Mutations in a helical minibinder against a Chryseolinea HPt domain-containing protein

The starting design is a 77-residue minibinder that lays two helices against its target, an HPt domain-containing protein from Chryseolinea. All structures and effects on binding described here come from computation, not experiment.

Target sequence: MKTKSNEVVSTITETAPDGSPLFIVLDEKRFLSFTGSNDGVMRATASAFIKHMPTMTQDLADAAWTDDRERVRAQLHKIKSAMGLFASPVFVKTMTVLESNIGALTRMEMVQSTSRIADTISLLREEVRYFLENLKSFVAK

Starting binder sequence: DDEFKIAIEFLKEEIRSLIEILRKLVEKLENSSGEEARRLIRKINNLLEQIEQLYKFMRQVERMLEEERRRRRRRRR

Predicted structure:
């Protein structure tokens, strides 16, 4: 004879994977170092990045489509500075070499390169969001 | 569950390999100019696209794993 019992109806438990996440663009060690692992600073900095990067990448795309090389360089520099808080060195250096070579590209090459950078930033935004969501879990003791 | 986890680890390793190639291309570009620099930038752009496509696929496999976990929870008594 089977005994039926009431199962726990609700759990607070998150269903995210149990394994360590792969960070492709995000350098979490670098970010922790910059913020001194301060929870308030980490949350504020990450939230500002998530909020503002779409506008900055749109401004980059607009500058590229209008063939405004000086504005493209300025936007890449701004994005690189914001990325530098989060991104691994290889991606920051990619930004630096692209910035240095903008003048040598055709307009379409420039549009393609800036589009690839925007996609990389979108990936980084997703990683930063995931990190922020799990930061609370790690420090919630 | 194990099959999805194995696929995810494989994709992570592939992405790490592509990032190493990116690092080498960026180093080469630092010392290049003219047509060689443009050629390297085209390679870098293709590589960034490949990394993004593998990342998207990895996220899709992660979603499939979550679906499988939900199905197992619904069948469990």
């Amino acid at each position: 004879m089977k005994t039926k019992s009431n199962e726990v109806v609700s759990t607070i438990t998150e269903t995210a994977p149990d394994g360590s996440p792969l960070f492709i663009v995000l350098d979490e060690k670098r970010f922790l170092s910059f913020t001194g692992s301060n929870d308030g600073v980490m949350r504020a900095t990450a939230s500002a990045f998530i909020k503002h990067m779409p506008t900055m990448t749109q401004d980059l795309a607009d500058a590229a489509w209008t063939d405004d090389r000086e504005r493209v360089r300025a936007q890449l520099h701004k994005i690189k500075s914001a990325m530098g808080l989060f991104a691994s060195p290889v991606f920051v250096k990619t930004m630096t070499v692209l910035e240095s070579n903008i003048g040598a590209l055709t307009r379409m090459e420039m549009v393609q390169s800036t589009s690839r950078i925007a996609d990389t930033i979108s990936l980084l935004r997703e990683e930063v969001r995931y990190f922020l969501e799990n930061l609370k879990s790690f420090v919630a003791k | 569950d194990d099959e999805f986890k194995i696929a995810i680890e494989f994709l992570k390793e592939e992405i790490r390999s592509l990032i190493e190639i990116l690092r080498k291309l960026v180093e080469k570009l630092e010392n290049s100019s003219g047509e060689e620099a443009r050629r390297l930038i085209r390679k870098i752009n293709n590589l960034l696209e490949q990394i993004e496509q593998l990342y998207k696929f990895m996220r899709q496999v992660e979603r499939m794993l979550e679906e499988e976990r939900r199905r197992r929870r619904r069948r469990r008594r």

Along the binder's first helix, Ile15, Ile19, Leu22, Val26 and Leu29 cover a largely nonpolar strip of the target that includes Ile24, Val90, Phe91, Thr94 and Val97. The second helix is more polar in its contacts. Its Arg38 and Arg42 form salt bridges with target Glu109, Asn45 hydrogen-bonds to target Ser113, and Tyr55 lies against target Ile24 and Leu123. Each variant is built on the best design so far and compared with it.

The first variant, Ile41Val, shortens a second-helix residue that rests on target Asn101 and Leu105. Predicted binding is essentially unchanged, and the starting design is retained. The binder shifts, with valine touching target Leu98 and Leu105, and binder Glu52 loses its salt bridge to target Arg116. A smaller branched side chain seems adequate here.

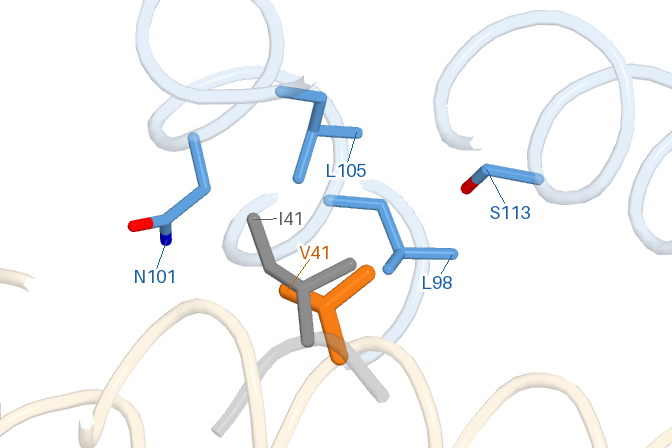
Ile41Val near target Leu98, Asn101 and Leu105, with the old side chain in gray, the new one in orange and target residues in blue. The close-ups each come from a single predicted structure, whose polar contacts are dashed; the text goes by what most predictions agree on, which may be fewer bonds.

Glu62Arg reverses the charge of a residue farther along the second helix that has no steady contact with the target. This variant is predicted to bind better and becomes the best design so far. In the shifted pose, Arg62 packs against target Ile12, and binder Arg59 gains a salt bridge to target Glu126. The benefit may come from either contact, or from removing a negative charge in this region.

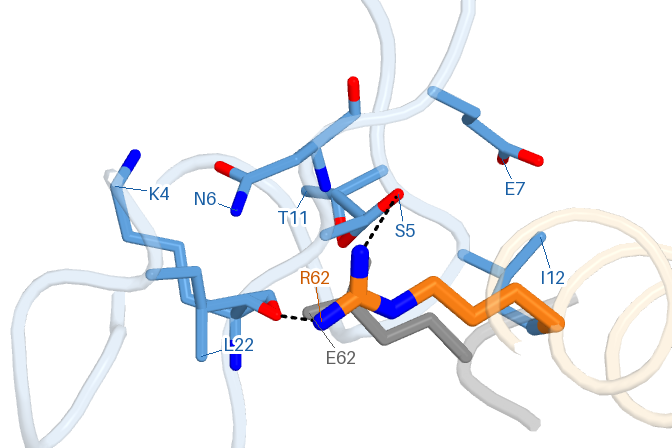
Glu62Arg with target residues including Glu7, Thr11 and Ile12.

With Arg62 in place, Val26Ala trims a first-helix side chain that sits on target Lys93, Thr94 and Val97. The mutation is predicted to be harmless but no help, and is set aside. Alanine only grazes those residues, while the binder moves so that its Glu30 meets target Val97 and its Ile41 meets target Leu98. These contacts may make up for the lost packing.

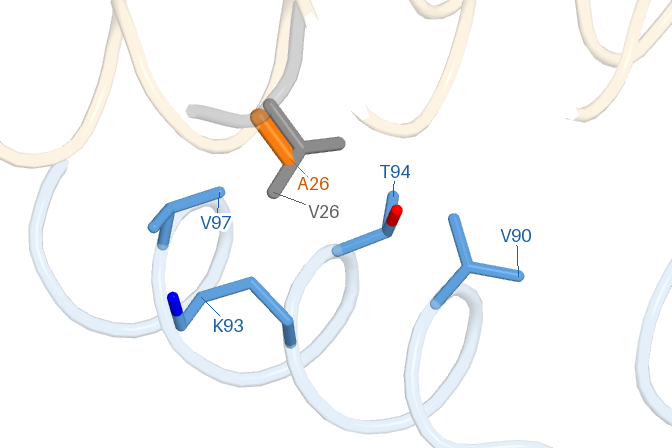
Val26Ala beside target Val90, Lys93, Thr94 and Val97.

Lys12Arg exchanges one basic residue for another where the binder leans on the target's Leu22. The modelled interaction holds level, so lysine stays. Arginine makes only glancing contact with that leucine, which suggests that this packing contributes little.

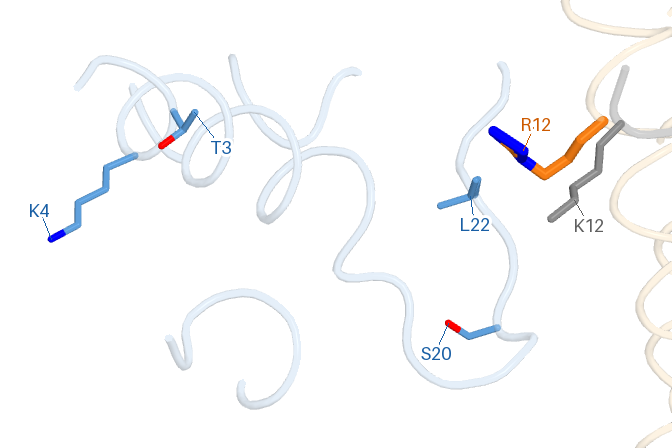
Lys12Arg near target Lys4, Ser20 and Leu22.

Glu27Asp shortens an acidic residue of the first helix that makes no lasting target contact. It scores on a par with the best design so far and is not adopted. Aspartate does form a salt bridge with target Lys93, but an exposed ion pair often gains little over the same charges surrounded by water.

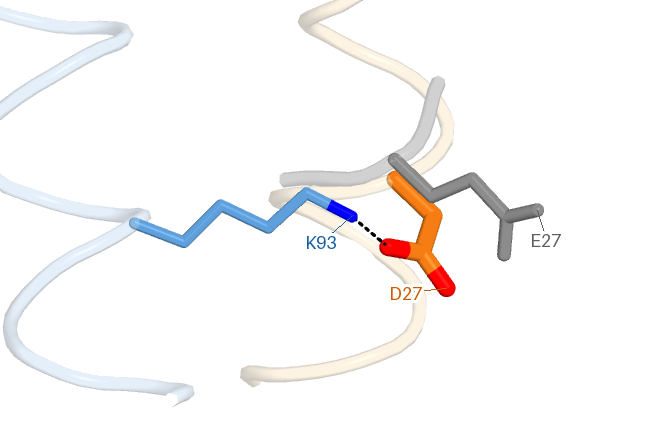
Glu27Asp and target Lys93.

Glu52Lys reverses a charge in the middle of the second helix, where the glutamate pairs with target Arg116 but also lies against the like-charged Asp119. No real change in binding is predicted, and the mutation is not kept. Lysine pairs with Asp119 and sits close to Arg116, apparently trading one mix of attraction and repulsion for another. Binder Glu49 also acquires a bridge to Arg116, again with Asp119 nearby.

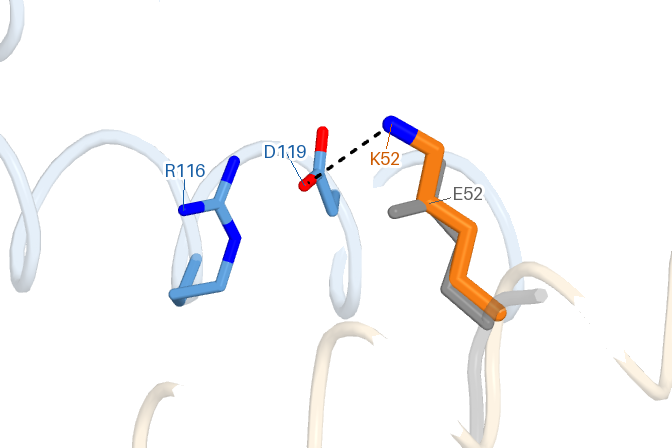
Glu52Lys with target Arg116 and Asp119.

Arg23Met removes the charge from a binder side chain that lies on target Val90. The two designs are predicted to bind about equally, so arginine remains. Methionine covers the same valine in a shifted pose, implying that the contact depends on the nonpolar length of the side chain more than on its tip.

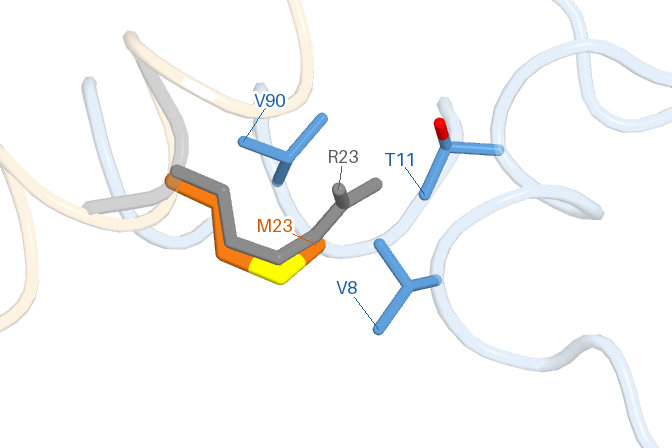
Arg23Met near target Val8, Thr11 and Val90.

Leu29Gln puts a polar residue in place of a first-helix leucine that touches target Val97. Predicted binding is much the same, and the variant goes no further. Glutamine has no steady target contact, but binder Leu40 now reaches Val97, while binder Ala37 and Ile41 meet target Asn101 and Leu98. Neighbours seem able to stand in for the leucine.

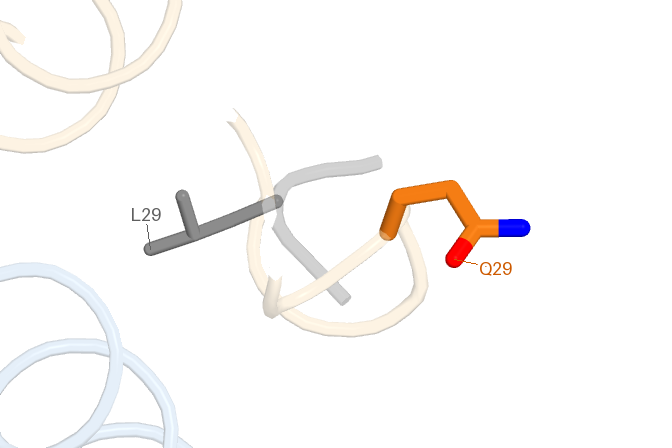
Leu29Gln, with the old binder laid onto the new pose and no target residue close enough to be drawn.

Leu22Ala cuts back the binder leucine that packs against target Val90 and Phe91. The modelled interaction gets much weaker, and the mutation is rejected. Alanine scarcely reaches Val90 and loses Phe91, and the pose changes. The leucine probably serves as a hydrophobic anchor, shielding a patch that a methyl group cannot cover.

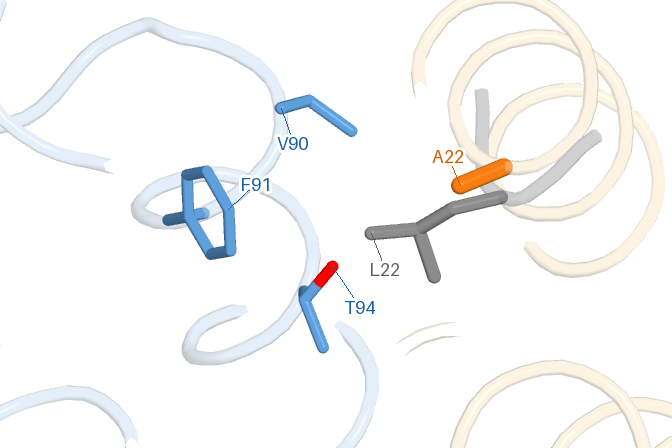
Leu22Ala facing target Val90, Phe91 and Thr94.

Arg63Lys alters a second-helix residue that only brushes target Glu7 and Val8. The effect on predicted binding is negligible, and arginine is retained. The binder shifts and lysine makes no steady contact, as fits a position at the fringe of the interface.

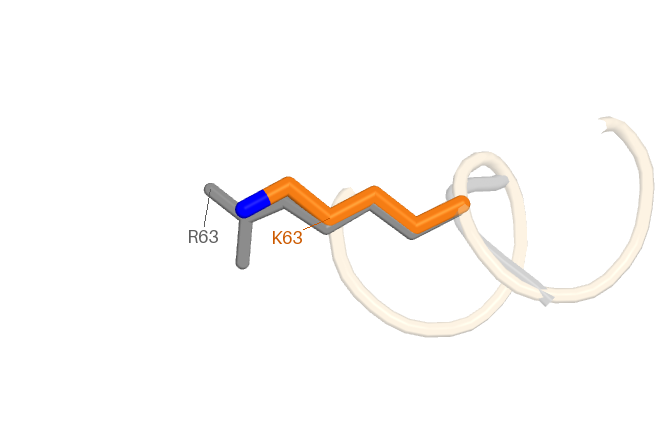
Arg63Lys, with the old binder laid onto the new pose and no target residue within drawing range.

Asn46Asp adds a negative charge at a binder position with no regular partner on the target. This variant scores level with the best design so far and is dropped. The pose moves and aspartate just reaches target Gln112, probably leaving the new charge mostly in water.

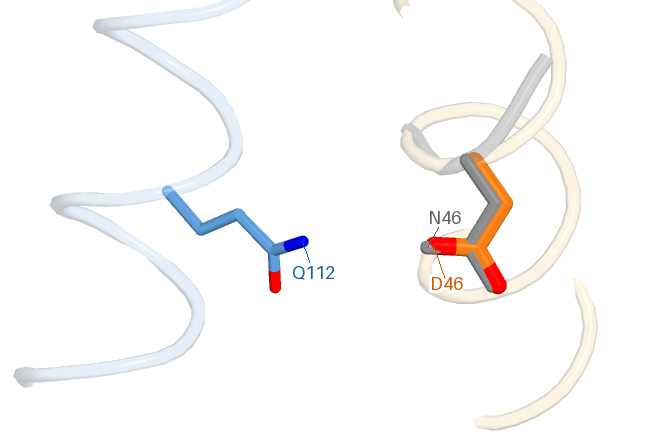
Asn46Asp and target Gln112.

Leu29Trp places a large aromatic ring where the binder's leucine rests on target Val97. It is predicted to weaken binding sharply and is discarded. Tryptophan still touches Val97, but the binder is displaced. Since glutamine is tolerated here, the likely problem is bulk, with the rigid ring disturbing how the helices sit on the target.

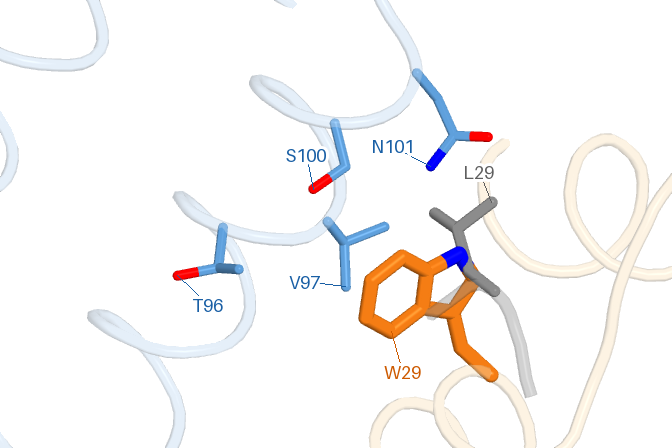
Leu29Trp near target Thr96, Val97, Ser100 and Asn101.

Ala37Asp introduces a carboxylate where the binder's alanine lightly touches target Asn101. The variant is predicted to bind worse, so alanine stays. Aspartate makes the same marginal contact, which does not explain the loss. One possibility is that the charge is partly shielded from water without gaining a partner.

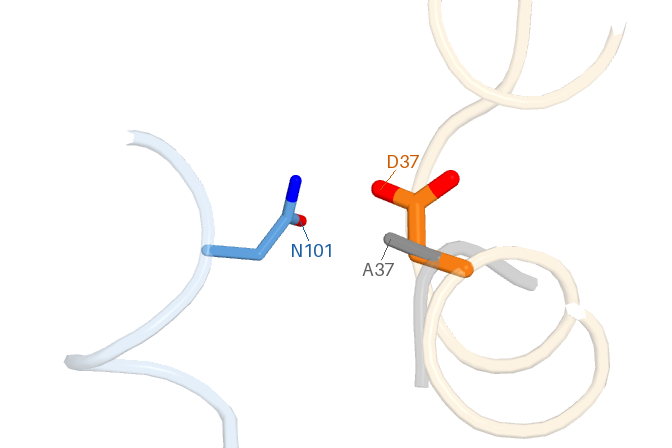
Ala37Asp and target Asn101.

Arg38Leu substitutes a nonpolar residue for the binder arginine that packs on target Ala104 and forms a salt bridge with Glu109. It scores far below the best design so far and is not carried forward. Leucine keeps the Ala104 contact in a shifted pose but offers nothing to Glu109, pointing to the ion pair as the arginine's main contribution.

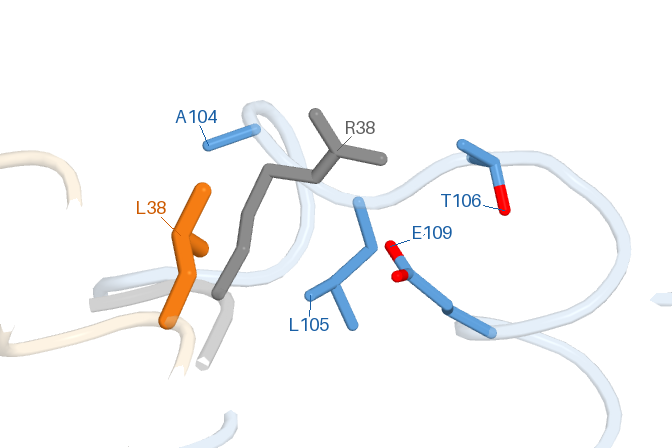
Arg38Leu with target Ala104, Leu105, Thr106 and Glu109.

Arg38Gln replaces the same arginine, the partner of target Ala104 and Glu109, with a neutral polar residue. The mutation is predicted to be harmful, though less so than leucine, and is also rejected. Glutamine hydrogen-bonds to Glu109 and to the backbone of Ala104. The series suggests that hydrogen bonds recover part of what a positive charge provides here.

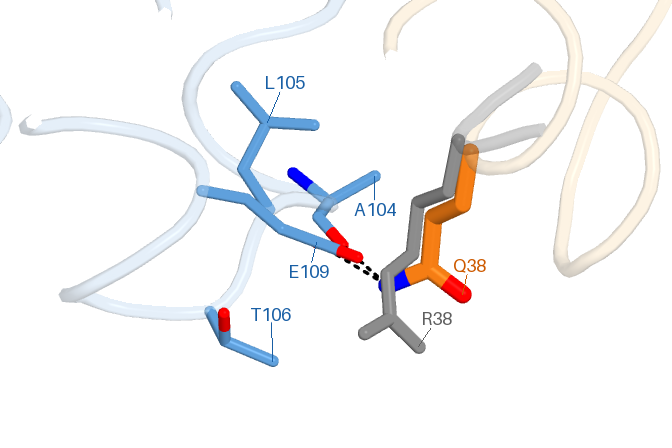
Arg38Gln with target Ala104, Leu105, Thr106 and Glu109.

Arg59Lys changes the binder residue that has paired with target Glu126 since Arg62 was introduced. Modelled binding neither gains nor loses, and the best design so far stands. Lysine preserves the salt bridge despite a shift in pose, so either basic side chain appears to serve.

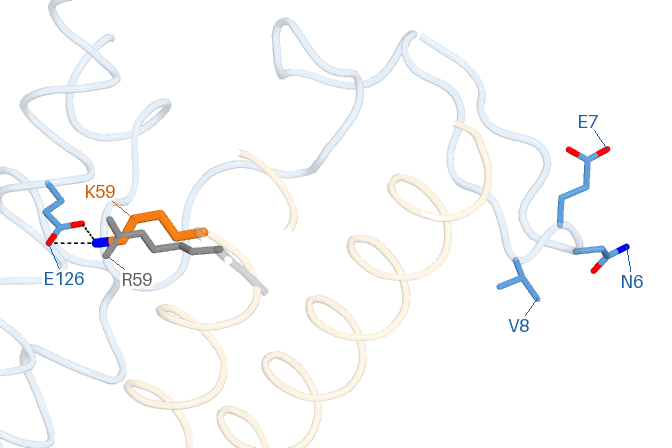
Arg59Lys with target Asn6, Glu7, Val8 and Glu126.

Met58Leu concerns a binder residue that touches the target's Leu22 in the starting design but has no steady contact in the best design so far. The predicted effect is neutral, and methionine is kept. Leucine finds no partner either, so the interface probably depends little on this side chain.

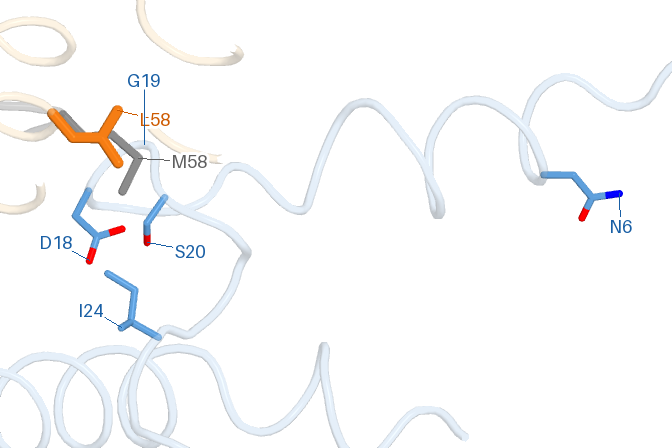
Met58Leu near target Asp18, Gly19, Ser20 and Ile24.

Glu52Thr puts a small, uncharged residue in place of the binder glutamate that bridges to target Arg116 and lies against Asp119. The mutation is predicted to strengthen binding and joins Arg62 in the best design so far. Threonine packs on Asp119, and the binder shifts, bringing its Ile41 onto target Leu98 and its Tyr55 onto target Glu127 while its Lys12 leaves target Leu22. Glutamate and lysine each face a like charge here, so escaping that repulsion may be worth more than a salt bridge.

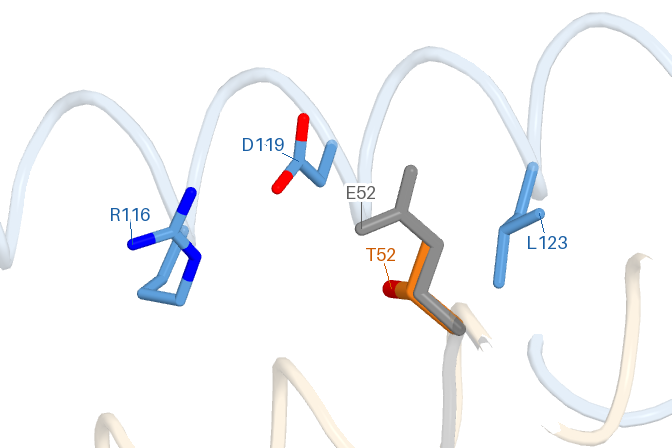
Glu52Thr with target Arg116, Asp119 and Leu123.

Val26Met, made on the design with Thr52 and Arg62, lengthens the binder side chain that rests on target Lys93, Thr94 and Val97. The modelled interaction gets weaker, and valine is retained. Methionine touches the same residues, but binder Ile41 loses its contact with target Leu98. Given that alanine was tolerated earlier, the longer side chain may be holding the helices away from the target.

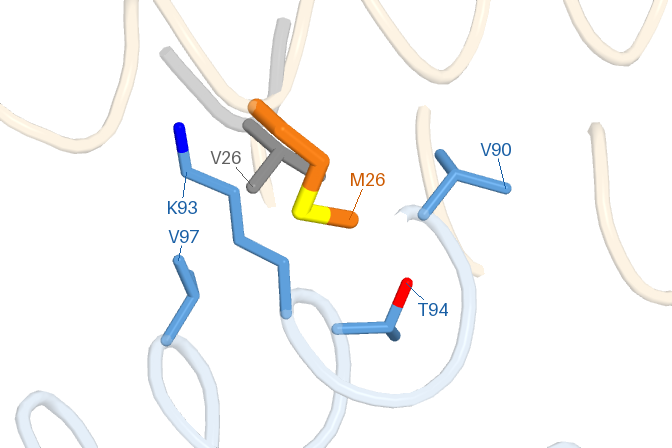
Val26Met beside target Val90, Lys93, Thr94 and Val97.

The best design overall carries Glu52Thr and Glu62Arg. It is predicted to bind better than the starting design, and its interface is modelled with confidence.

Final binder sequence: DDEFKIAIEFLKEEIRSLIEILRKLVEKLENSSGEEARRLIRKINNLLEQITQLYKFMRQVRRMLEEERRRRRRRRR

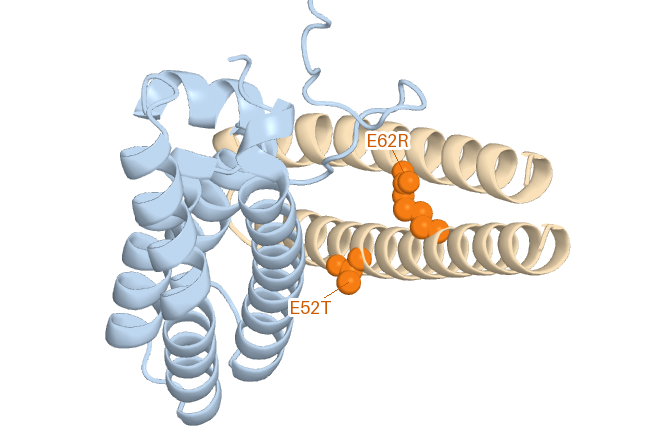
The final complex, with the target in pale blue, the binder in pale orange and the side chains that differ from the start as orange spheres.

For this target, the predictions favor a hydrophobic anchor on one helix and well-placed positive charge on the other. Binder position 22 needs a substantial nonpolar side chain, such as leucine, over target Val90 and Phe91. Position 38 does best with arginine facing target Glu109, and a neutral polar residue is only a partial substitute. Binder Ile15, Ile19, Arg42, Asn45, Leu48 and Tyr55 also line the interface, although no variant tests them.

The predictions further favor uncharged threonine at binder position 52, beside the target's oppositely charged Arg116 and Asp119, and arginine over glutamate at 62, although Arg62 is not among the steady contacts of the final model. Either arginine or lysine at 59 can pair with target Glu126. They argue against added bulk at binder positions 26 and 29 around target Val97, against aspartate at 37, and against shrinking the anchor at 22 or removing the charge at 38.